Mutating a small helical binder against a TusA family sulfurtransferase

The surface that the binder covered was a stretch of loop and the helices beside it, with greasy side chains bordered by polar and charged ones. It belonged to our target, a sulfurtransferase of the TusA family from Haemophilus. All the structures and shifts in binding came from computation, and none from experiment.

The target sequence was: MQTYSLDLTGYRCPMPLLIAKQTFINCSKPSQFCLLLNIESYIDIKQLCKNLAIDILDESQNNQQIRMLLKVNR

The starting binder, 79 residues long, was: SKYLEIAEKYQDEIEELFSNEASEEDFLDFAKEVVAEDKEAGIELLSDLADIARDTMSDEKKLKAMLNGFDKVMKEAQQ

Here is the predicted structure of the unmutated complex.
Amino acid sequence: MQTYSLDLTGYRCPMPLLIAKQTFINCSKPSQFCLLLNIESYIDIKQLCKNLAIDILDESQNNQQIRMLLKVNR
Amino acid sequence: SKYLEIAEKYQDEIEELFSNEASEEDFLDFAKEVVAEDKEAGIELLSDLADIARDTMSDEKKLKAMLNGFDKVMKEAQQ
């Protein structure tokens, strides 16, 4: 199983959500993603995961950034 | 993908449209540009932006302007 990194901290609303959604729906095999987010994006990304039935395996916060470990296309 | 190419090309404009004041004409002009890049990918991008705006945008007048401008272009492109 591959683990990919996706750094979304260089984007403002709505770009983190657009990029994440497209990345996840185009994922054709079981994969893990390590997302790095600005804290402002956290709620939106969490809702996206719920809507797409993506498992959140781990999450941590360091200052104004959040790291999420996700399992996509179980 | 063509969707992400368009989203990346228009990233600054998309971010500015969401963060600043924008009229229905601003949204209409943007929508025309992205659909001209690629009809199917542009329509998908507009639909996703509208969905995000419905969930996150508290300015009701701005939201209505966005939806009206996008809708005009999406209806015309689907004829």
């Amino acid at each position: 199983m591959q683990t990919y990194s996706l750094d979304l901290t260089g984007y403002r609303c709505p770009m983190p959500l657009l990029i994440a959604k497209q990345t996840f729906i185009n994922c054709s095999k079981p994969s893990q993603f390590c997302l790095l987010l600005n804290i402002e994006s956290y709620i939106d990304i969490k809702q996206l995961c719920k809507n797409l039935a993506i498992d959140i395996l781990d999450e941590s916060q360091n200052n104004q950034q959040i790291r999420m470990l996700l399992k996509v296309n179980r | 993908s063509k969707y992400l190419e368009i989203a990346e090309k228009y990233q600054d404009e998309i971010e500015e449209l969401f963060s600043n004041e924008a009229s229905e004409e601003d949204f209409l002009d943007f929508a025309k540009e992205v659909v001209a890049e690629d009809k199917e990918a542009g329509i998908e991008l507009l639909s996703d932006l509208a969905d995000i705006a419905r969930d996150t945008m508290s300015d009701e007048k701005k939201l209505k302007a966005m939806l009206n401008g996008f809708d005009k272009v999406m209806k015309e492109a689907q004829q």

The binder's first helix lay across the target's loop, Tyr11 to Pro14, and reached Met15 and Gln22. Its third helix met the target's Pro14, Leu17, Leu18 and Lys21. Every mutation was made in the binder, on the current lead, meaning the best design up to that point.

We began with D55M, in the third helix, where the aspartate had no lasting contact with the target. The mutation rendered the binder stickier in the prediction, and this mutant became the current lead. The methionine rested against target Leu17 and Gln47, so a longer, nonpolar side chain probably reached surface that the aspartate had left uncovered.

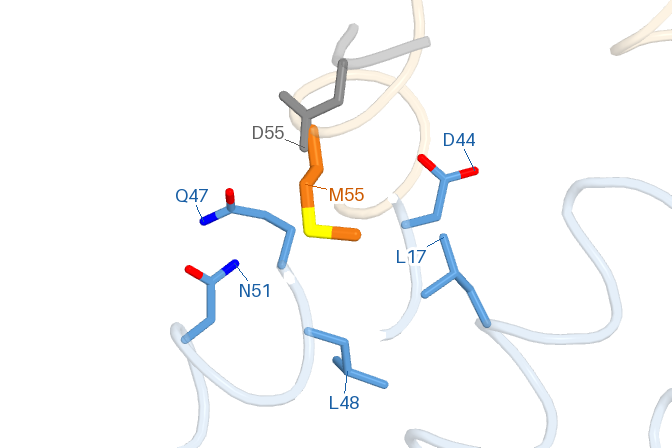
D55M, with the old side chain gray, the new one orange, and target Leu17, Asp44, Gln47, Leu48 and Asn51 blue. Throughout, dashed lines are the polar contacts of just the one model drawn; only those that persist from model to model count as bonds in the text.

Next came L49F, D51F and I52L. Binder Leu49 had touched target Leu18, Asp51 had formed a salt bridge with target Lys21, and Ile52 had covered target Pro14, Leu17 and Leu18. Computationally, this mutant bound far less favorably than the current lead. Phe49 only grazed the target, Phe51 traded the salt bridge for target Asn51, and Leu52 lost target Pro14. The bulky rings may have unseated the helix, though no single mutation could be blamed.

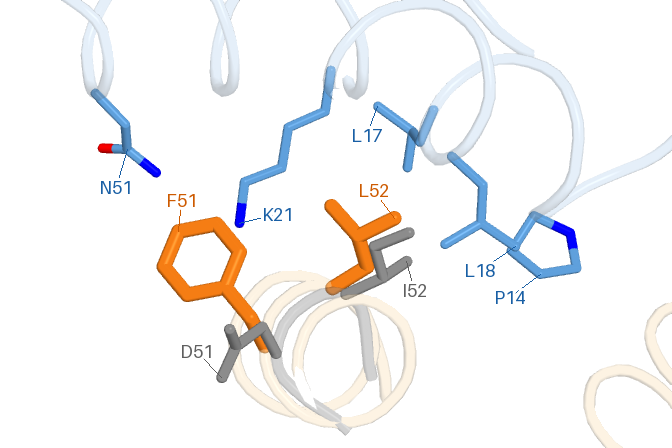
I52L and D51F, with target Pro14, Leu17, Leu18, Lys21 and Asn51.

Another mutant combined A7E, I52M and M55L. Ala7 had brushed target Met15 and Leu18, while Ile52 and Met55 held the contacts just described. In the model, the combination seemed to hurt binding. Glu7 settled against target Met15 and Leu18, but Met52 lost target Pro14 and Leu55 lost target Leu17. Thinner nonpolar packing, or a charge beside greasy residues, could have been responsible.

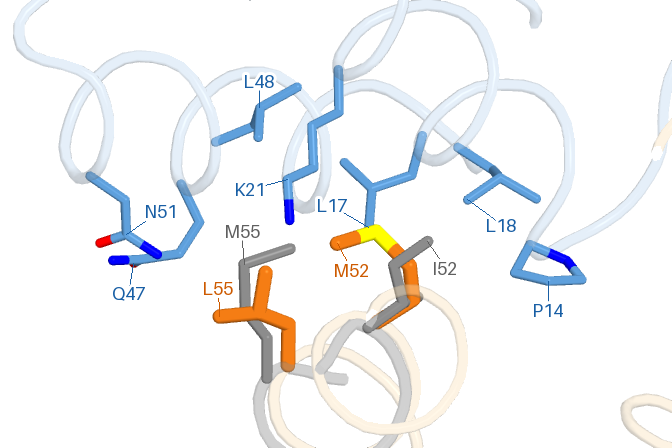
M55L and I52M, with target residues including Pro14, Leu17, Leu18 and Gln47.

E25A changed a second-helix glutamate that sat clear of the target. Its predicted effect on binding was neutral, and it was not kept. The alanine made no contact either.

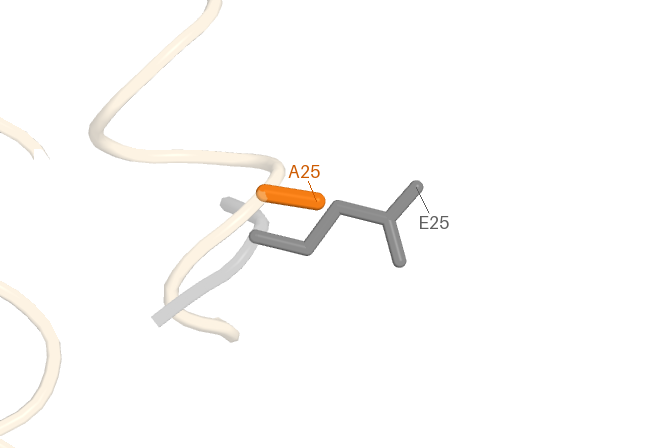
E25A, with no target residue near enough to draw.

I14L altered a first-helix isoleucine that lay against target Pro14 and Met15. It left the modelled binder less sticky. The leucine held only target Pro14, and nearby, binder Glu15 lost its hydrogen bond to the backbone of target Arg12. New contacts elsewhere did not compensate. Since the two side chains are the same size, the position of the branch probably mattered.

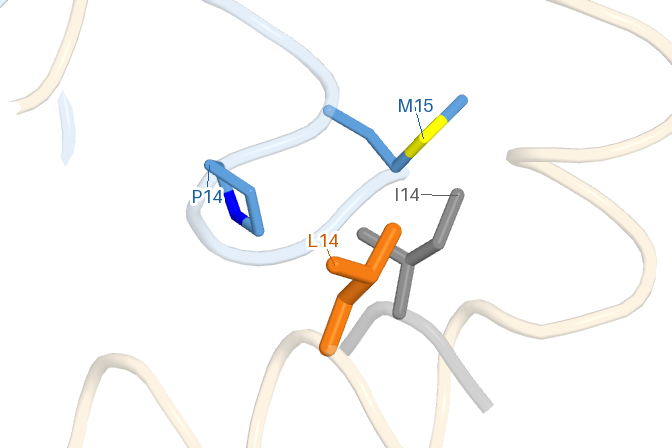
I14L, with target Pro14 and Met15.

Then came E16S, I52V and M55L. Glu16 had paired with target Arg12, and both Ile52 and Met55 had leaned on target Leu17 and its surroundings. By calculation, this mutant bound unfavorably compared with the current lead. The salt bridge vanished, Val52 kept only target Leu17, and Leu55 hardly reached the surface. Each side chain had become shorter, and any of them might have contributed.

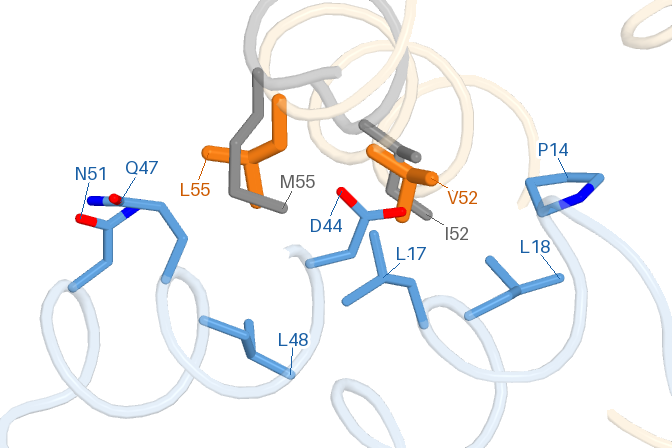
M55L and I52V, with target residues including Pro14, Leu17, Leu18 and Gln47.

A31G replaced a second-helix alanine that had no partner on the target. The prediction suggested little change in binding, so the current lead stayed. Glycine can loosen a helix, but here, away from the interface, no cost showed.

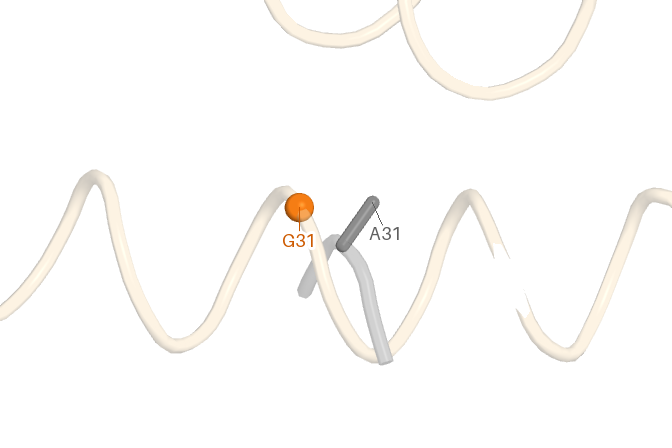
A31G, with no target residue close enough to show.

L45K changed a third-helix leucine that rested on target Leu18. The computed effect was strongly unfavorable. The mutant could not be placed reliably on the target, so we had no new contacts to inspect. Plausibly, burying a charge against that nonpolar side chain cost too much.

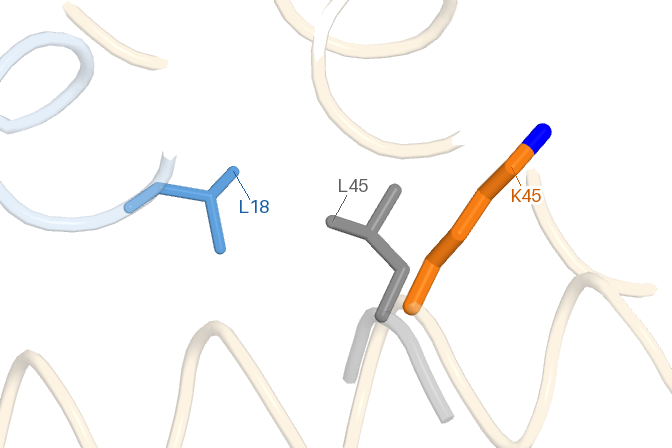
L45K, with target Leu18.

F18W, E44K and S58K arrived together. Binder Phe18 had covered target Cys13 and Pro14, Glu44 had skimmed target Gln22, and Ser58 had no partner. The mutations made the binder stickier in the model, and all three joined D55M in the current lead. Trp18 covered the same pair, Lys44 lightly touched target Gln22 and Ile25, and Lys58 stayed free. The broader ring may have fitted the loop better, but the added positive charge could also have helped.

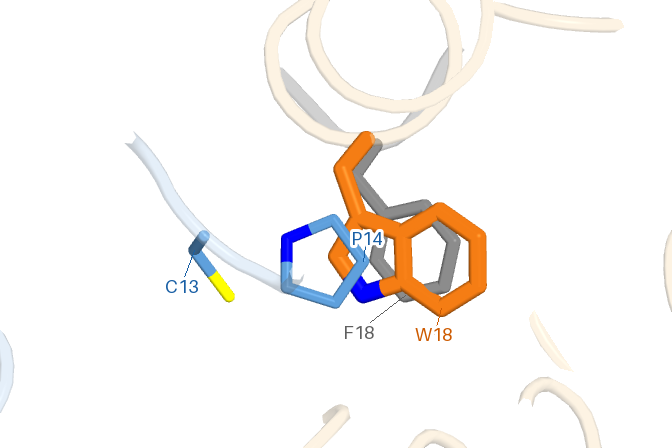
F18W, with target Cys13 and Pro14.

Y3Q replaced a tyrosine that both leaned on target Gln22 and hydrogen-bonded to it. Computationally, the mutant bound comparably to the current lead, and it was set aside. Glutamine preserved the hydrogen bond, suggesting that the ring was dispensable at this end of the first helix.

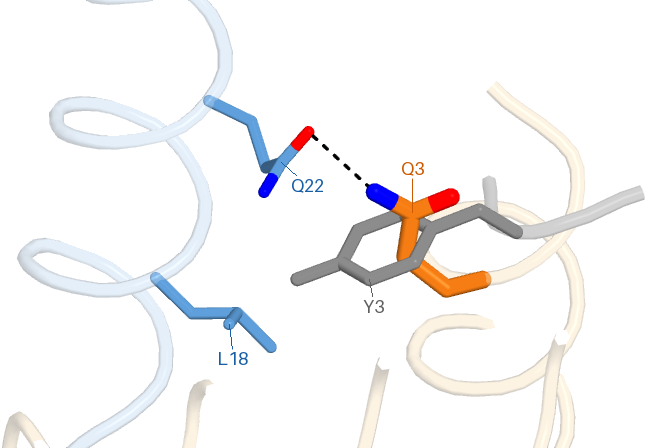
Y3Q, with target Leu18 and Gln22.

We turned to L4Y, L45A and D48G. Leu4 had grazed target Gln22, Leu45 had sat on target Leu18, and Asp48 had paired with target Lys21. This set seemed to hurt predicted binding badly. Tyr4 found target Leu6 and Ile19, but Ala45 and Gly48 made only faint contact, and binder Glu15 and Trp18 lost part of their hold on the target's loop. Trimming the third helix while enlarging the first may have tilted the binder.

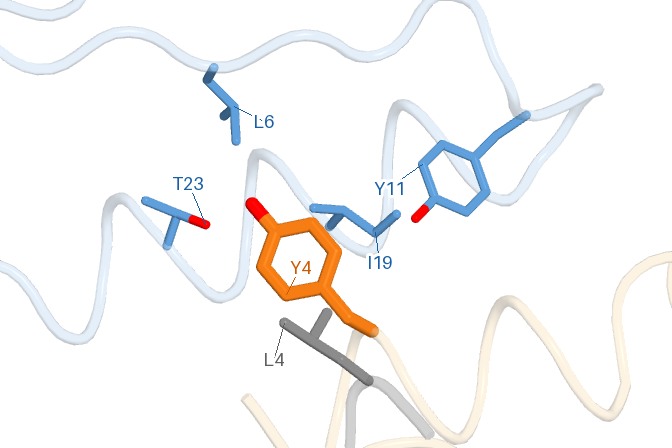
L4Y, with the old binder laid onto the new pose beside target Leu6, Tyr11, Ile19 and Thr23.

Q78N shortened a fourth-helix glutamine outside the interface. The modelled effect was neutral, and the current lead stood. The asparagine likewise stayed off the target.

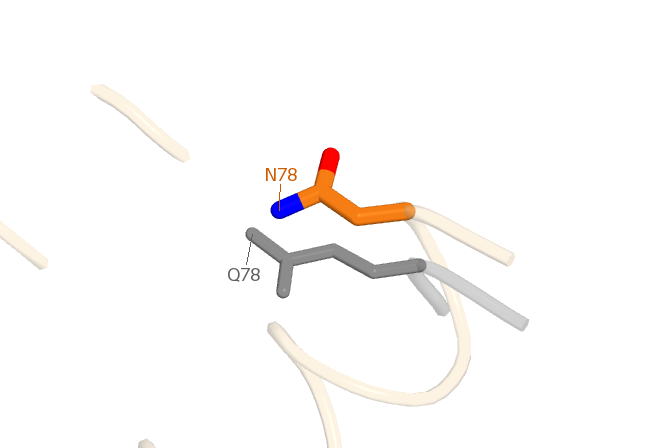
Q78N, with no target residue within drawing range.

W18L exchanged the tryptophan lying over target Cys13 and Pro14. It rendered the binder far less sticky in the prediction. The new leucine reached only target Pro14, and binder Gln11 and Ile14 slipped off target Tyr11 and Met15, respectively. Phenylalanine and tryptophan had both spanned the cysteine and proline, so this site probably preferred a flat aromatic face, a common partner for proline rings.

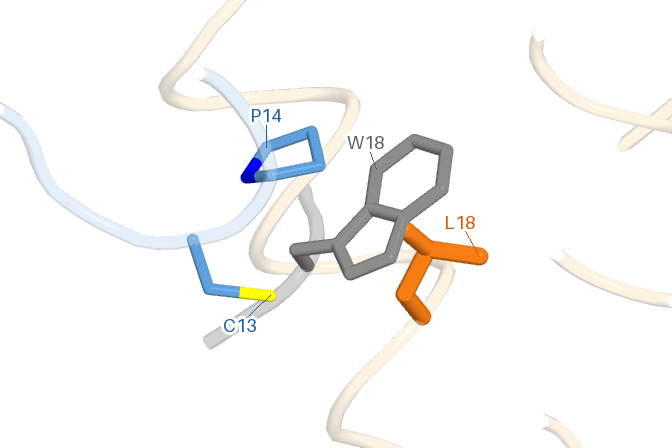
W18L, with target Cys13 and Pro14.

E8H, E60K and G69A changed first- and fourth-helix residues with no settled target contact. The mutant was computed to bind about as well as the current lead, and was not kept. None of the new side chains engaged the target, and binder Tyr3 lost its hydrogen bond to target Gln22 at no evident cost.

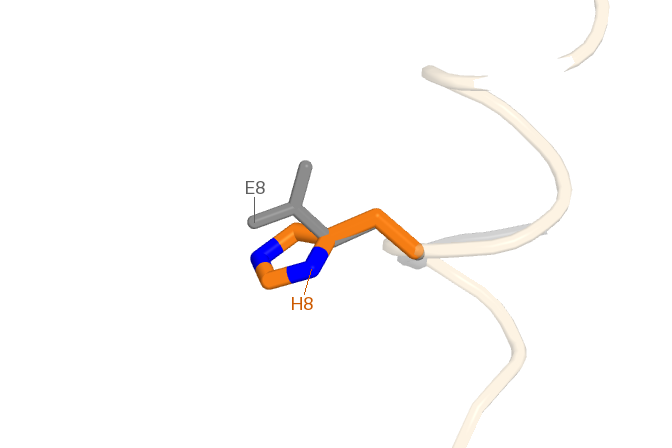
E8H, with no target residue near enough to appear.

A7L, L49M and T56V followed. Ala7 had brushed target Met15 and Leu18, Leu49 had touched target Leu18, and Thr56 had met target Asp44. In the calculation they seemed to help binding, and all three entered the current lead. Leu7 now nestled against target Met15 and Leu18, Met49 kept target Leu18, and Val56 added target Leu17, which binder Met55 released as it gained target Asn51. Fuller nonpolar coverage was a likely reason, although no mutation was tested alone.

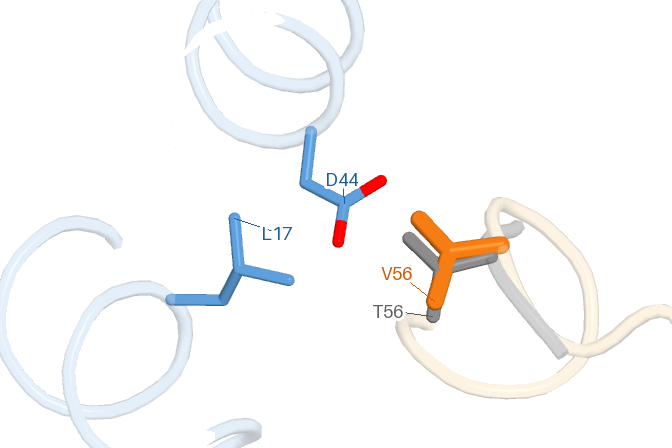
T56V, with target Leu17 and Asp44.

The next mutant carried Q11M, K44T and D48A. Binder Gln11 had lain against target Tyr11 and Met15, Lys44 had by now formed a hydrogen bond to target Gln22, and Asp48 had paired with target Lys21. The predicted effect was sharply unfavorable. Met11 kept the same partners, but Thr44 lost contact and Ala48 touched target Leu18 in place of the lysine. Losing those polar links may have been costly, and binder Leu7, Ile14 and Leu45 also gave up nonpolar contacts.

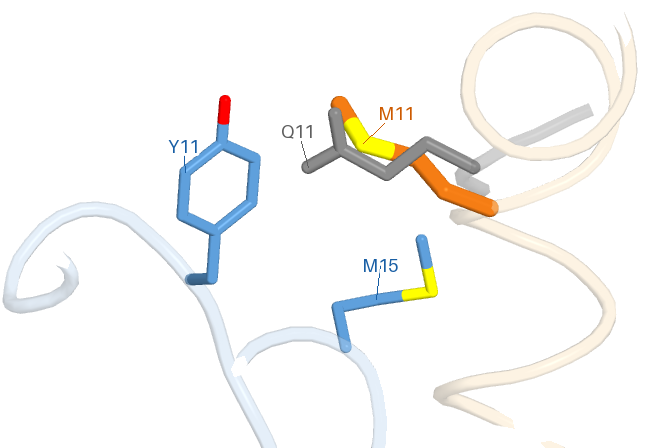
Q11M, with target Tyr11 and Met15.

N20Q, V34A and A50K altered a loop and the second and third helices, all at positions free of the target. They left the modelled binder about as sticky as before, and were dropped. The replacements found no partners either.

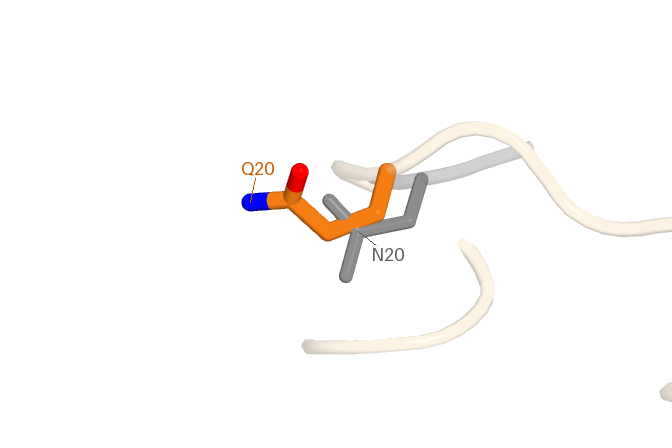
N20Q, with no target residue close enough to draw.

E8H returned with S23T and D71S, again at residues that had made no regular contact. Computationally, this mutant bound comparably to the current lead, which remained in place. His8 now formed a hydrogen bond to target Tyr11, but perhaps that bond did little more than replace one to water.

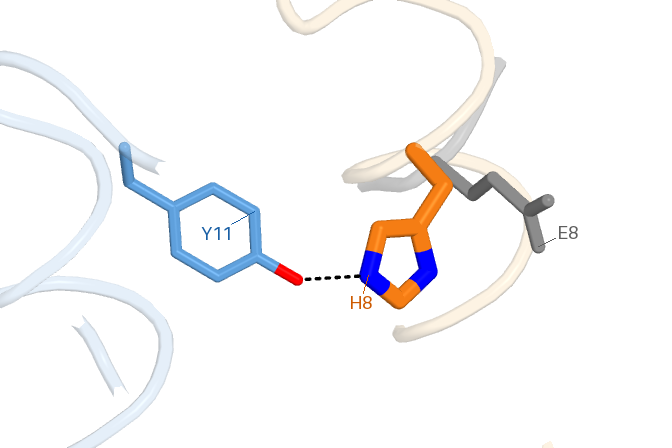
E8H, with target Tyr11.

Then came E16P, K44A and M55N. Glu16 had paired with target Arg12, Lys44 had bonded to target Gln22, and Met55 had lain across target Gln47, Leu48 and Asn51. The combination seemed to hurt computed binding severely. None of the replacements held the target, and binder Asp51 and Val56 lost their contacts too. Proline may also have distorted the first helix, but these effects could not be separated.

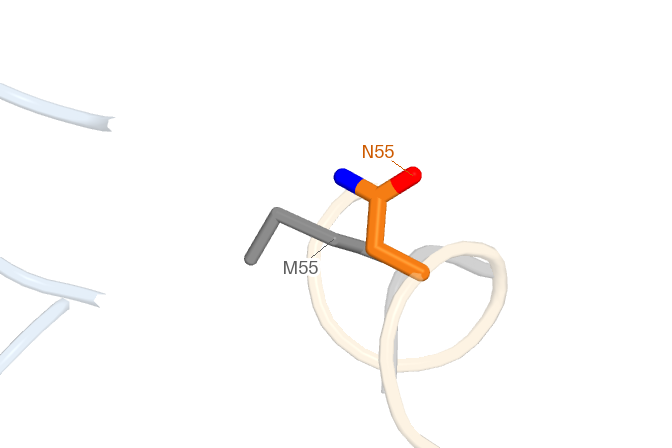
M55N, with the old binder laid onto the new pose and no target residue near enough to draw.

The best design overall therefore carried A7L, F18W, E44K, L49M, D55M, T56V and S58K. It was predicted to bind far better than the starting binder, through a confidently modelled interface.

Its sequence was: SKYLEILEKYQDEIEELWSNEASEEDFLDFAKEVVAEDKEAGIKLLSDMADIARMVMKDEKKLKAMLNGFDKVMKEAQQ

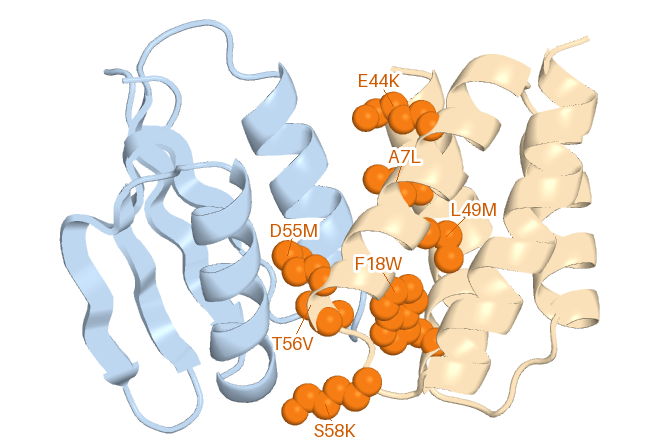
The whole final complex, with the target pale blue, the binder pale orange, and side chains that differ from the start as orange spheres.

So what did this target want? Along the binder's first helix, the predictions favored an aromatic residue at position 18, over target Cys13 and Pro14, and isoleucine rather than leucine at 14. Along the third, they favored leucine at 45, against target Leu18, and a long nonpolar methionine at 55, beside target Gln47. Binder Leu7, Met49 and Val56 were favored as a group, covering target Met15, Leu17 and Leu18. Every mutant that replaced binder Ile52 fared worse, though always with other mutations present.

Around that nonpolar center, the favored designs kept acids at binder positions 15 and 16 for target Arg12, and at 48 and 51 for target Lys21, with Lys44 reaching target Gln22 in the best design. None of those polar positions was tested alone. The predictions argued against a positive charge at 45, against giving up the ring at 18, and against shortening several interface side chains at once, and they offered no gain for mutations confined to positions away from the target.